Shaping a helical minibinder against a polyketide cyclase family protein

The starting design is a 67-residue minibinder that lays its second and third helices against the target, an Actinomycetes protein of the polyketide cyclase / dehydrase and lipid transport family.

Target sequence: MERLDRDTVRLQVEATAESLYDLVSDVSRTPQWSPKVVSCSWLDGHTEAAVGARFLARNKERWLTWSNKPVVETTERGREFAFTRTEPGGGTIRWFYRFAPSGSGTIVEHGYEVLRPVPLALHVSLRVLLGIRDLRSDLHQNMTTSLGRLADIATTRPAQQAPTEPA

Starting design: NRRLEELLEKIRELAEENPDSEDVQDFLYIGEQFADMIEEEKDEEEKEEKVEKFVRFYEVMMELLRQ

Predicted starting complex, target first:
Amino acid sequence: MERLDRDTVRLQVEATAESLYDLVSDVSRTPQWSPKVVSCSWLDGHTEAAVGARFLARNKERWLTWSNKPVVETTERGREFAFTRTEPGGGTIRWFYRFAPSGSGTIVEHGYEVLRPVPLALHVSLRVLLGIRDLRSDLHQNMTTSLGRLADIATTRPAQQAPTEPA
Amino acid sequence: NRRLEELLEKIRELAEENPDSEDVQDFLYIGEQFADMIEEEKDEEEKEEKVEKFVRFYEVMMELLRQ
């Protein structure tokens, strides 16, 4: 079984890098594109992204619910928004969105990087509990879906928007 | 739950026999968290379904740890 390591997806989006950054750094909107996220809210009196700020992320997959408190690491407007999560048993994963101008729009890169290994037992337990045959492939599809939805939101052209990919 | 406790005991024994194996120690830690979740389930049908998932978790882990 392959353990999580790193992965990324990319999409050309016809929106400015700054508008895309402003969208993803507003964590309360995350459920609009990320398939498993139910809600996100800033903690400790924060109202916007700042390095060291924490937010509560509540997630659901079928009958399983869980929450975590990611810590914001990077807030380079129009270039990168990133945060880290710590998993049960000591794994740590850095999640990011990166933006680069490209033609009339922006290349958006969305992905993760494992900084401390996710325990094998946690990986197996999630596979069994959620019926996920391959956790890496599942995350890849979720990220792909997230970028497609994000692109639809950012372009604000309802009549020309394709249906988002199934979750 | 008798099946659940039997498997937990086997995991505890494995962990005692392998104090330096991070994977085995994590197996015990995560296994105990999984079992706690199961014991909190009040719906008996749902609890049995989760026990079957715990059995599968044990089987997969034992297979992987044998490698």
């Amino acid at each position: 079984m392959e353990r999580l390591d790193r992965d990324t997806v990319r999409l050309q989006v016809e929106a400015t890098a700054e508008s895309l950054y402003d969208l993803v750094s507003d964590v309360s909107r995350t459920p609009q594109w990320s398939p498993k996220v139910v809600s996100c809210s800033w903690l400790d009196g924060h109202t916007e992204a700042a390095v060291g700020a924490r937010f509560l992320a509540r997630n659901k997959e079928r009958w399983l619910t869980w929450s975590n408190k990611p810590v914001v690491e990077t807030t380079e407007r129009g270039r990168e928004f990133a945060f880290t999560r710590t998993e049960p048993g000591g794994g740590t994963i850095r999640w990011f969105y990166r933006f680069a101008p490209s033609g009339s729009g922006t290349i958006v890169e969305h992905g993760y990087e494992v900084l401390r290994p996710v325990p094998l037992a946690l990986h197996v337990s999630l596979r069994v509990l959620l019926g996920i045959r391959d956790l890496r492939s599942d995350l890849h599809q979720n990220m792909t879906t997230s970028l497609g939805r994000l692109a639809d939101i950012a372009t604000t052209r309802p009549a020309q928007q394709a249906p988002t990919e199934p979750a | 739950n008798r099946r659940l406790e039997e498997l937990l005991e086997k995991i505890r024994e494995l962990a005692e026999e392998n104090p330096d194996s991070e994977d085995v120690q994590d197996f015990l830690y995560i296994g105990e968290q999984f079992a706690d979740m199961i014991e909190e389930e009040k719906d008996e049908e749902e609890k049995e379904e989760k026990v079957e998932k715990f059995v599968r978790f044990y089987e997969v882990m034992m297979e992987l740890l044998r490698q």

The site is largely hydrophobic, formed by a target helix running from L120 to L129, the target's W63 and L64, and nearby loops. From the binder's helix 2, D26 and Y29 meet target P119 and G89, I30 covers target A121 and L122, and F34 and M37 converge on target L129. From helix 3, K50 and K53 flank target W63, while F57, V60, M61 and L64 line the target helix.

All structures and binding outcomes here come from computation, and none has been measured. Each step edits the best design so far, called the reference, and is compared with it. Residues belong to the binder unless marked as the target's.

Step 1 makes the edit D23E, and predicted binding is weaker. D23, in helix 2, grazes target L120, whereas glutamate holds no lasting contact. The longer side chain apparently finds no partner in this setting, and the starting design remains the reference.

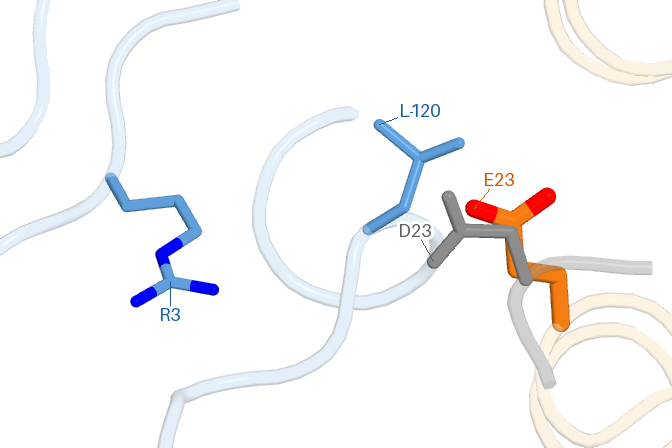
D23E near target R3 and L120, with the old side chain in gray, the new one in orange and target residues in blue. These views use one predicted model apiece and draw its polar contacts as dashes; the description keeps to bonds found in a majority of the models.

Step 2, F34V, is predicted to be strongly deleterious. The phenylalanine rests against target L129, and with valine the binder can no longer be placed reliably. With these neighbors, the shorter side chain may leave too much space unfilled. The edit is dropped.

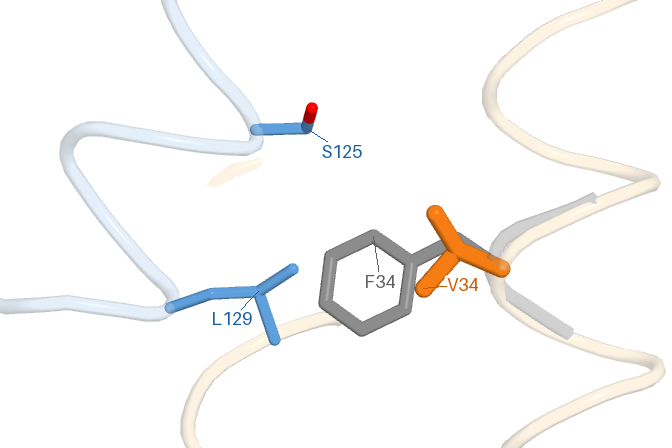
F34V laid onto the earlier pose, beside target S125 and L129.

Step 3 combines D26T/K50R/F57M/V60Y and is inferior by the score. T26 adds target G89 and A121 to its contact with target P119, R50 stays on target W63, and Y60 gains a hydrogen bond to target R127. However, M57 gives up target A121 and V124 while picking up target L129, and K53 and R56 lose target V128. Poorer coverage of the target helix may outweigh the gains, though no single edit can be blamed. None is kept.

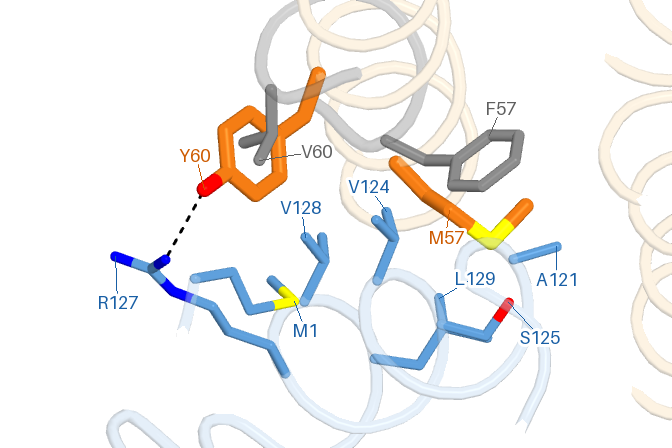
F57M and V60Y with target A121, V124, S125, R127, V128 and L129.

With E5R/F34V/M37I/K53L in step 4, predicted binding is much weaker. No dependable pose emerges. E5 lies away from the interface, but the other three residues all touch target L129, and K53 hydrogen-bonds to its backbone, which a leucine side chain cannot do. Since F34V alone already unsettles this reference, the result says little about its companions. The set is discarded.

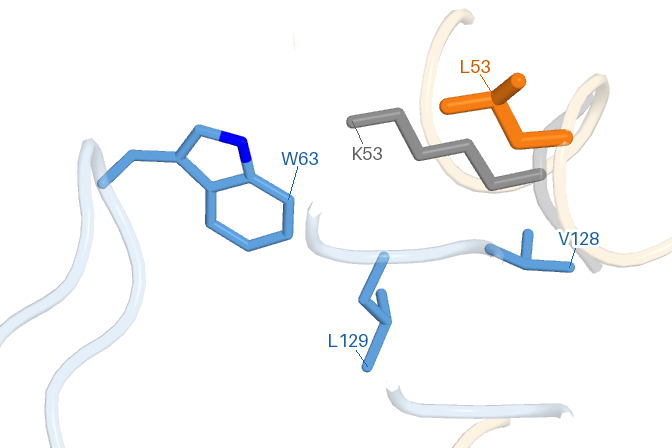
K53L laid onto the earlier pose, near target W63, V128 and L129.

Step 5 tries V60F, which is predicted to be deleterious. The ring keeps valine's contact with target V124 and also reaches target R127, so the contacts do not explain the decline. Together with the earlier tyrosine, it suggests that aromatic bulk is unhelpful at this spot on helix 3. Valine stays.

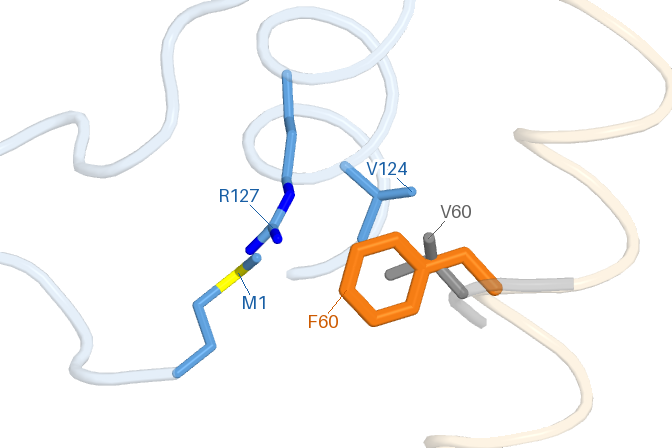
V60F with target M1, V124 and R127.

Step 6 introduces F27M/K50R/F57W/M61L, and the variant is inferior by the score. Positions 27, 50 and 61 keep their partners. W57 hydrogen-bonds to the backbone of target A121 but loses target V128, as does K53. The larger ring may fit the target helix less well than phenylalanine, although the edits are not separated. The reference is unchanged.

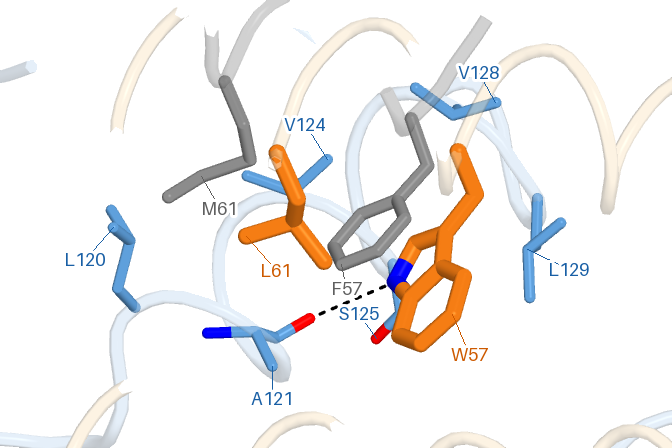
F57W and M61L along target L120, A121, V124, S125, V128 and L129.

In step 7, D26A is predicted to be beneficial. Aspartate lies against target P119, and alanine touches both that proline and target G89. Neither offers a charged partner, so a methyl group probably fits here without the cost of stripping water from a carboxylate. Alanine also favors a helix. This variant becomes the reference.

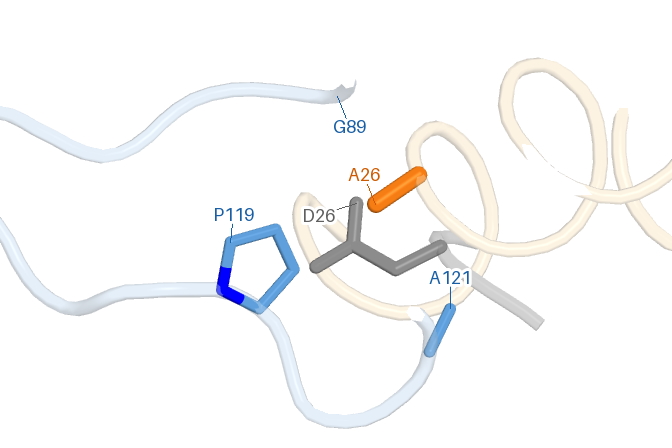
D26A beside target G89, P119 and A121.

Step 8, E48A, is predicted to be neutral. Neither side chain at this helix 3 position engages the target, which is consistent with the lack of effect. E48 is retained.

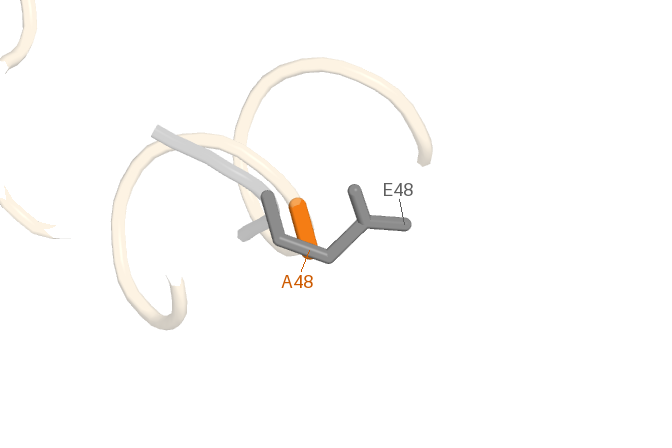
E48A, with no target residue close enough to be drawn.

After M61Q in step 9, predicted binding is far weaker. Methionine sits among target L120, A121 and V124, while the glutamine variant has no trustworthy placement. The two side chains are similar in length, so the likely problem is a polar amide in nonpolar surroundings. M61 stays.

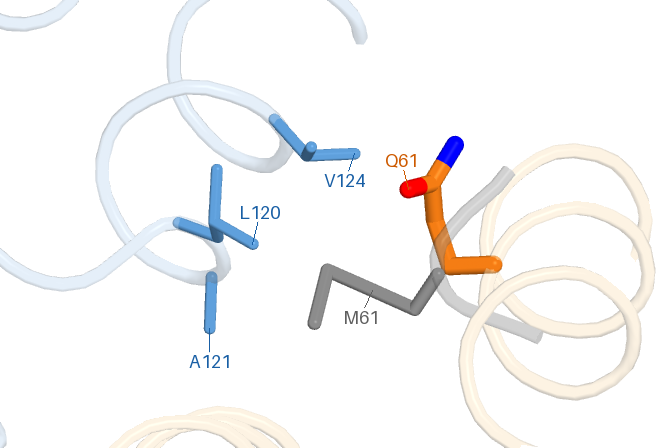
M61Q laid onto the earlier pose, near target L120, A121 and V124.

Step 10, D23H/F34A/M37I/K53Q, is markedly inferior by the score. In the current reference D23 forms a salt bridge with target R3, which histidine loses. A34 only brushes the patch around target L129, and I37 trades that leucine for target L64. Q53 leaves target V128 and hydrogen-bonds to target W63. The lost charge pair and thinner packing plausibly both contribute, and the set is dropped.

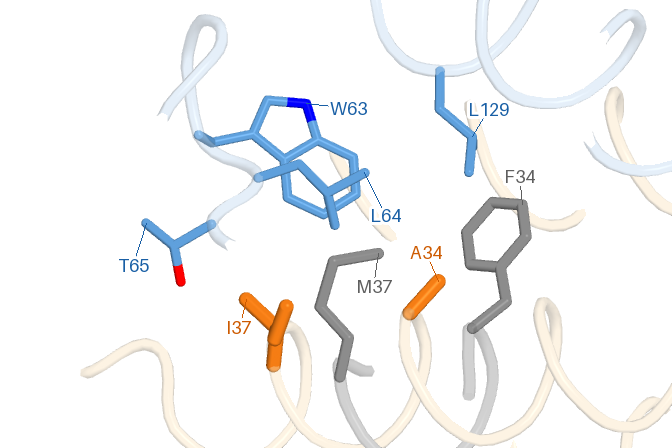
M37I and F34A with target W63, L64, T65 and L129.

Step 11 brings D23E/V24A/Q33H/E63R, and predicted binding is stronger. E23 keeps the salt bridge to target R3 and the contact with target L120, adding a hydrogen bond to that leucine's backbone and a contact with target P119. H33 hydrogen-bonds to the backbone of target T65, where glutamine had no regular partner. Positions 24 and 63 remain off the interface. D23E alone was unfavorable in step 1, so its value may depend on neighbors such as A26, or the gain may come from the other edits. All four enter the reference.

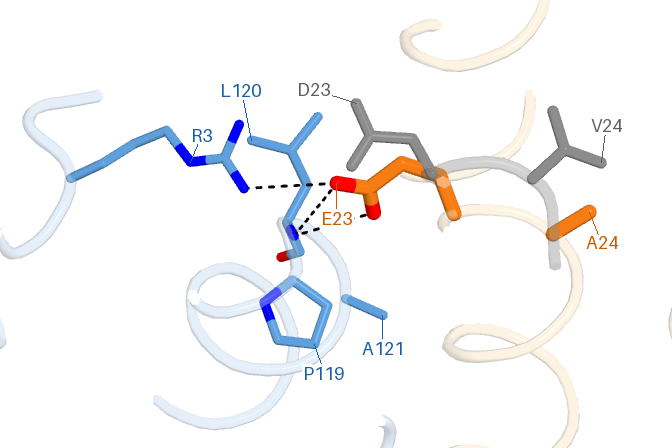
D23E and V24A near target R3, P119, L120 and A121.

Step 12 tests K53L alone, and it is predicted to be deleterious. Leucine touches target L129 just as lysine does, but M37 loses target W63. The edit may disturb the neighboring packing in this setting, though the contacts offer only a partial explanation. Lysine is kept.

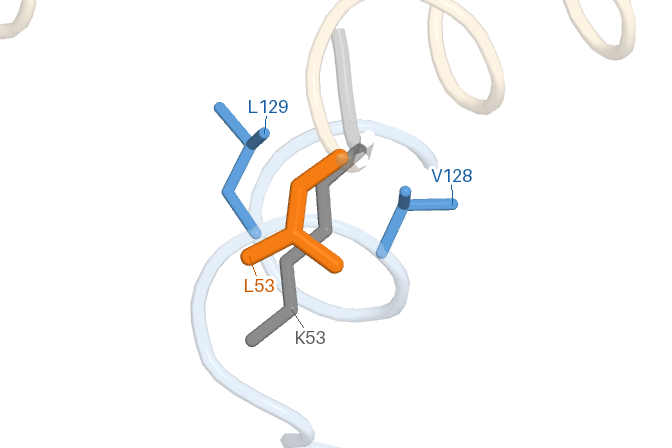
K53L beside target V128 and L129.

Step 13, E9G/M37I/V60A/L64F, is superior by the score. F64 settles against target L120 and V124, where leucine only skimmed the latter. I37 and A60 make lighter contacts than their predecessors, with target W63 and V124 respectively, and position 9 makes none. Elsewhere, F27 engages target A121 and V124 and E23 gains a hydrogen bond to the target A121 backbone, while I30 leaves target P88 and G89 and E22 loses a salt bridge to target R116. Shrinking one side chain and enlarging another may seat the binder better on the target helix. The four edits are carried forward together.

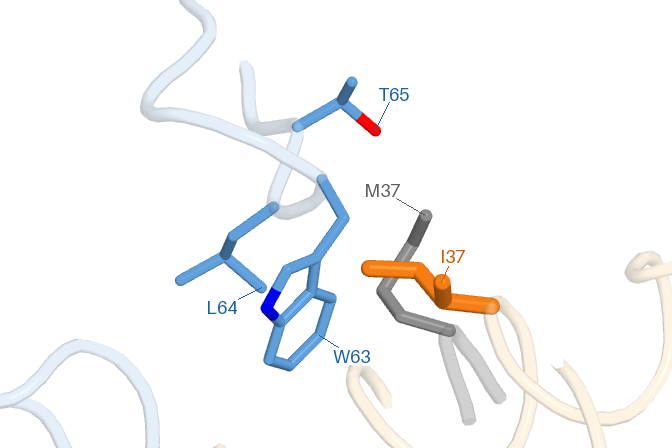
M37I with target W63, L64 and T65.

With Y29F in step 14, predicted binding is about the same. Tyrosine lies against target P88 and G89, and phenylalanine makes no persistent contact. That loop contact therefore seems to contribute little. Y29 remains in the reference.

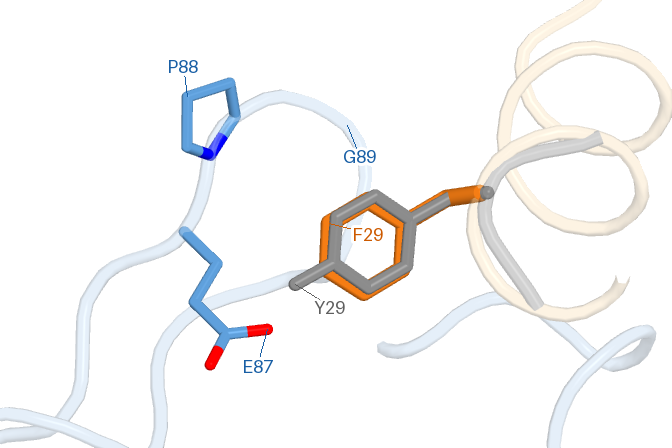
Y29F near target E87, P88 and G89.

Step 15 applies E23Y/K50R/R56Q/F64V and is predicted to be highly deleterious. Y23 still touches target L120 but forfeits the salt bridge to target R3 and both backbone hydrogen bonds. V64 scarcely reaches target L120 and V124, while positions 50 and 56 keep their partners. A likely reading is that both polar and nonpolar holds on the start of the target helix weaken at once. The variant is set aside.

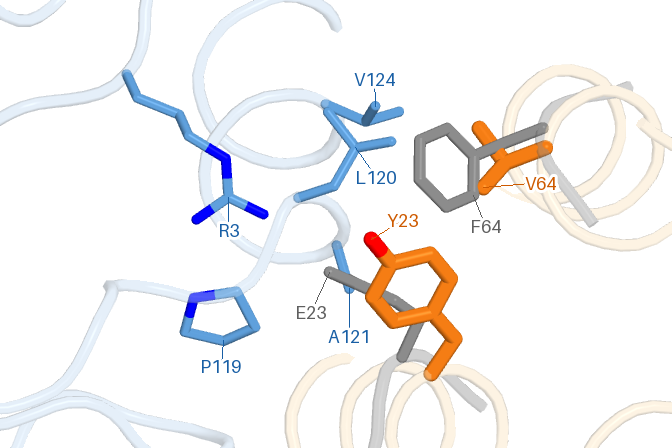
E23Y and F64V with target R3, P119, L120, A121 and V124.

Step 16 makes N18Y/F34V/E44P/K53L, and the result is superior by the score. V34 keeps target W63 and L129 and adds target L64, and L53 takes over lysine's contact with target W63. I37 and I38 also close on that tryptophan and F57 gains target L129, although F64 loses target V124. Y18 and P44 do not touch the target. F34V and K53L were each unfavorable alone in earlier references. Here, with isoleucine at position 37, they may complete a compact aliphatic cluster around the tryptophan. Yet the same trio appeared in the unfavorable step 4, so the other accumulated edits probably matter too. This variant becomes the reference.

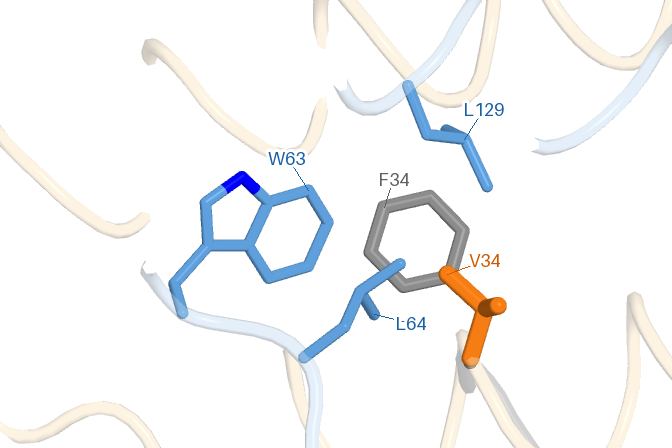
F34V with target W63, L64 and L129.

For F27L/K50R/L53A/F57M in step 17, predicted binding is much weaker. The complex cannot be modelled with confidence. In the reference, F27 covers target A121 and V124, F57 covers target S125 and L129, and K50 and L53 meet target W63. Replacing both rings and trimming the leucine probably removes too much nonpolar surface. The edits are not kept.

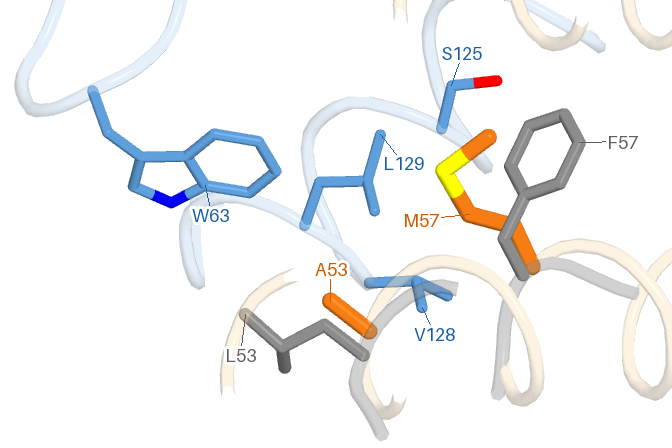
F57M and L53A laid onto the earlier pose, near target W63, S125, V128 and L129.

Step 18, E23I/F27L/I30V/I37V, is far inferior by the score. Again the binder's position is uncertain. Isoleucine cannot supply E23's salt bridge or side-chain hydrogen bonds. The other edits shrink side chains that meet target A121 and V124 (F27), L122 and S125 (I30), and W63 and L64 (I37). Any of these losses along helix 2 could be responsible, and the reference stands.

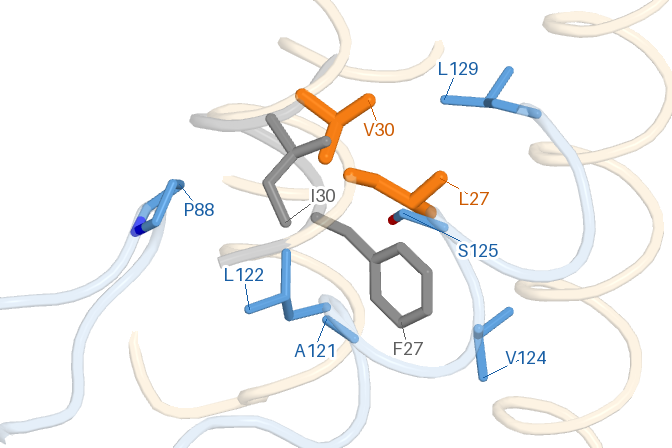
I30V and F27L laid onto the earlier pose, with target A121, L122, V124, S125 and L129.

The best design overall is that of step 16, which also carries the edits of steps 7, 11 and 13. Its interface is modelled with confidence, and its predicted binding is far stronger than that of the starting design.

Final design: NRRLEELLGKIRELAEEYPDSEEAQAFLYIGEHVADIIEEEKDPEEKEEKVELFVRFYEAMMRFLRQ

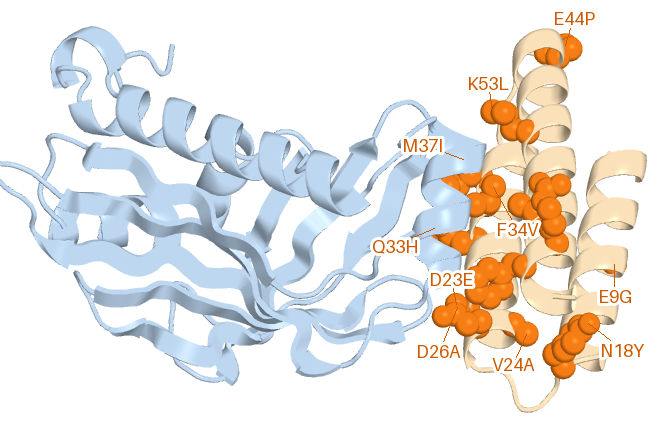
The whole final complex, with the target in pale blue, the binder in pale orange and side chains that differ from the start as orange spheres.

Against this target, the predictions favor a hydrophobic face with a polar anchor at each end. Glutamate at position 23 pairs with target R3 and the backbone of target L120 and A121, while histidine at 33 bonds to the backbone of target T65. Between them, phenylalanines at 27, 57 and 64 and isoleucine at 30 cover the target helix. V34, I37, I38 and L53 gather with K50 around target W63, with V34 and I37 also reaching target L64. Most of these preferences rest on grouped edits or retained residues. The clearest single-edit evidence favors alanine over aspartate at 26, facing target G89 and P119, and methionine over glutamine at 61, although M61 is not among the final direct contacts.

The predictions disfavor aromatic bulk at 60 and a polar amide at 61. They also disfavor every combination tried that removes the acid at 23 or replaces F27 or F57. Positions 23, 34 and 53 respond differently as the surrounding design changes, so their side chains are best chosen together with their neighbors.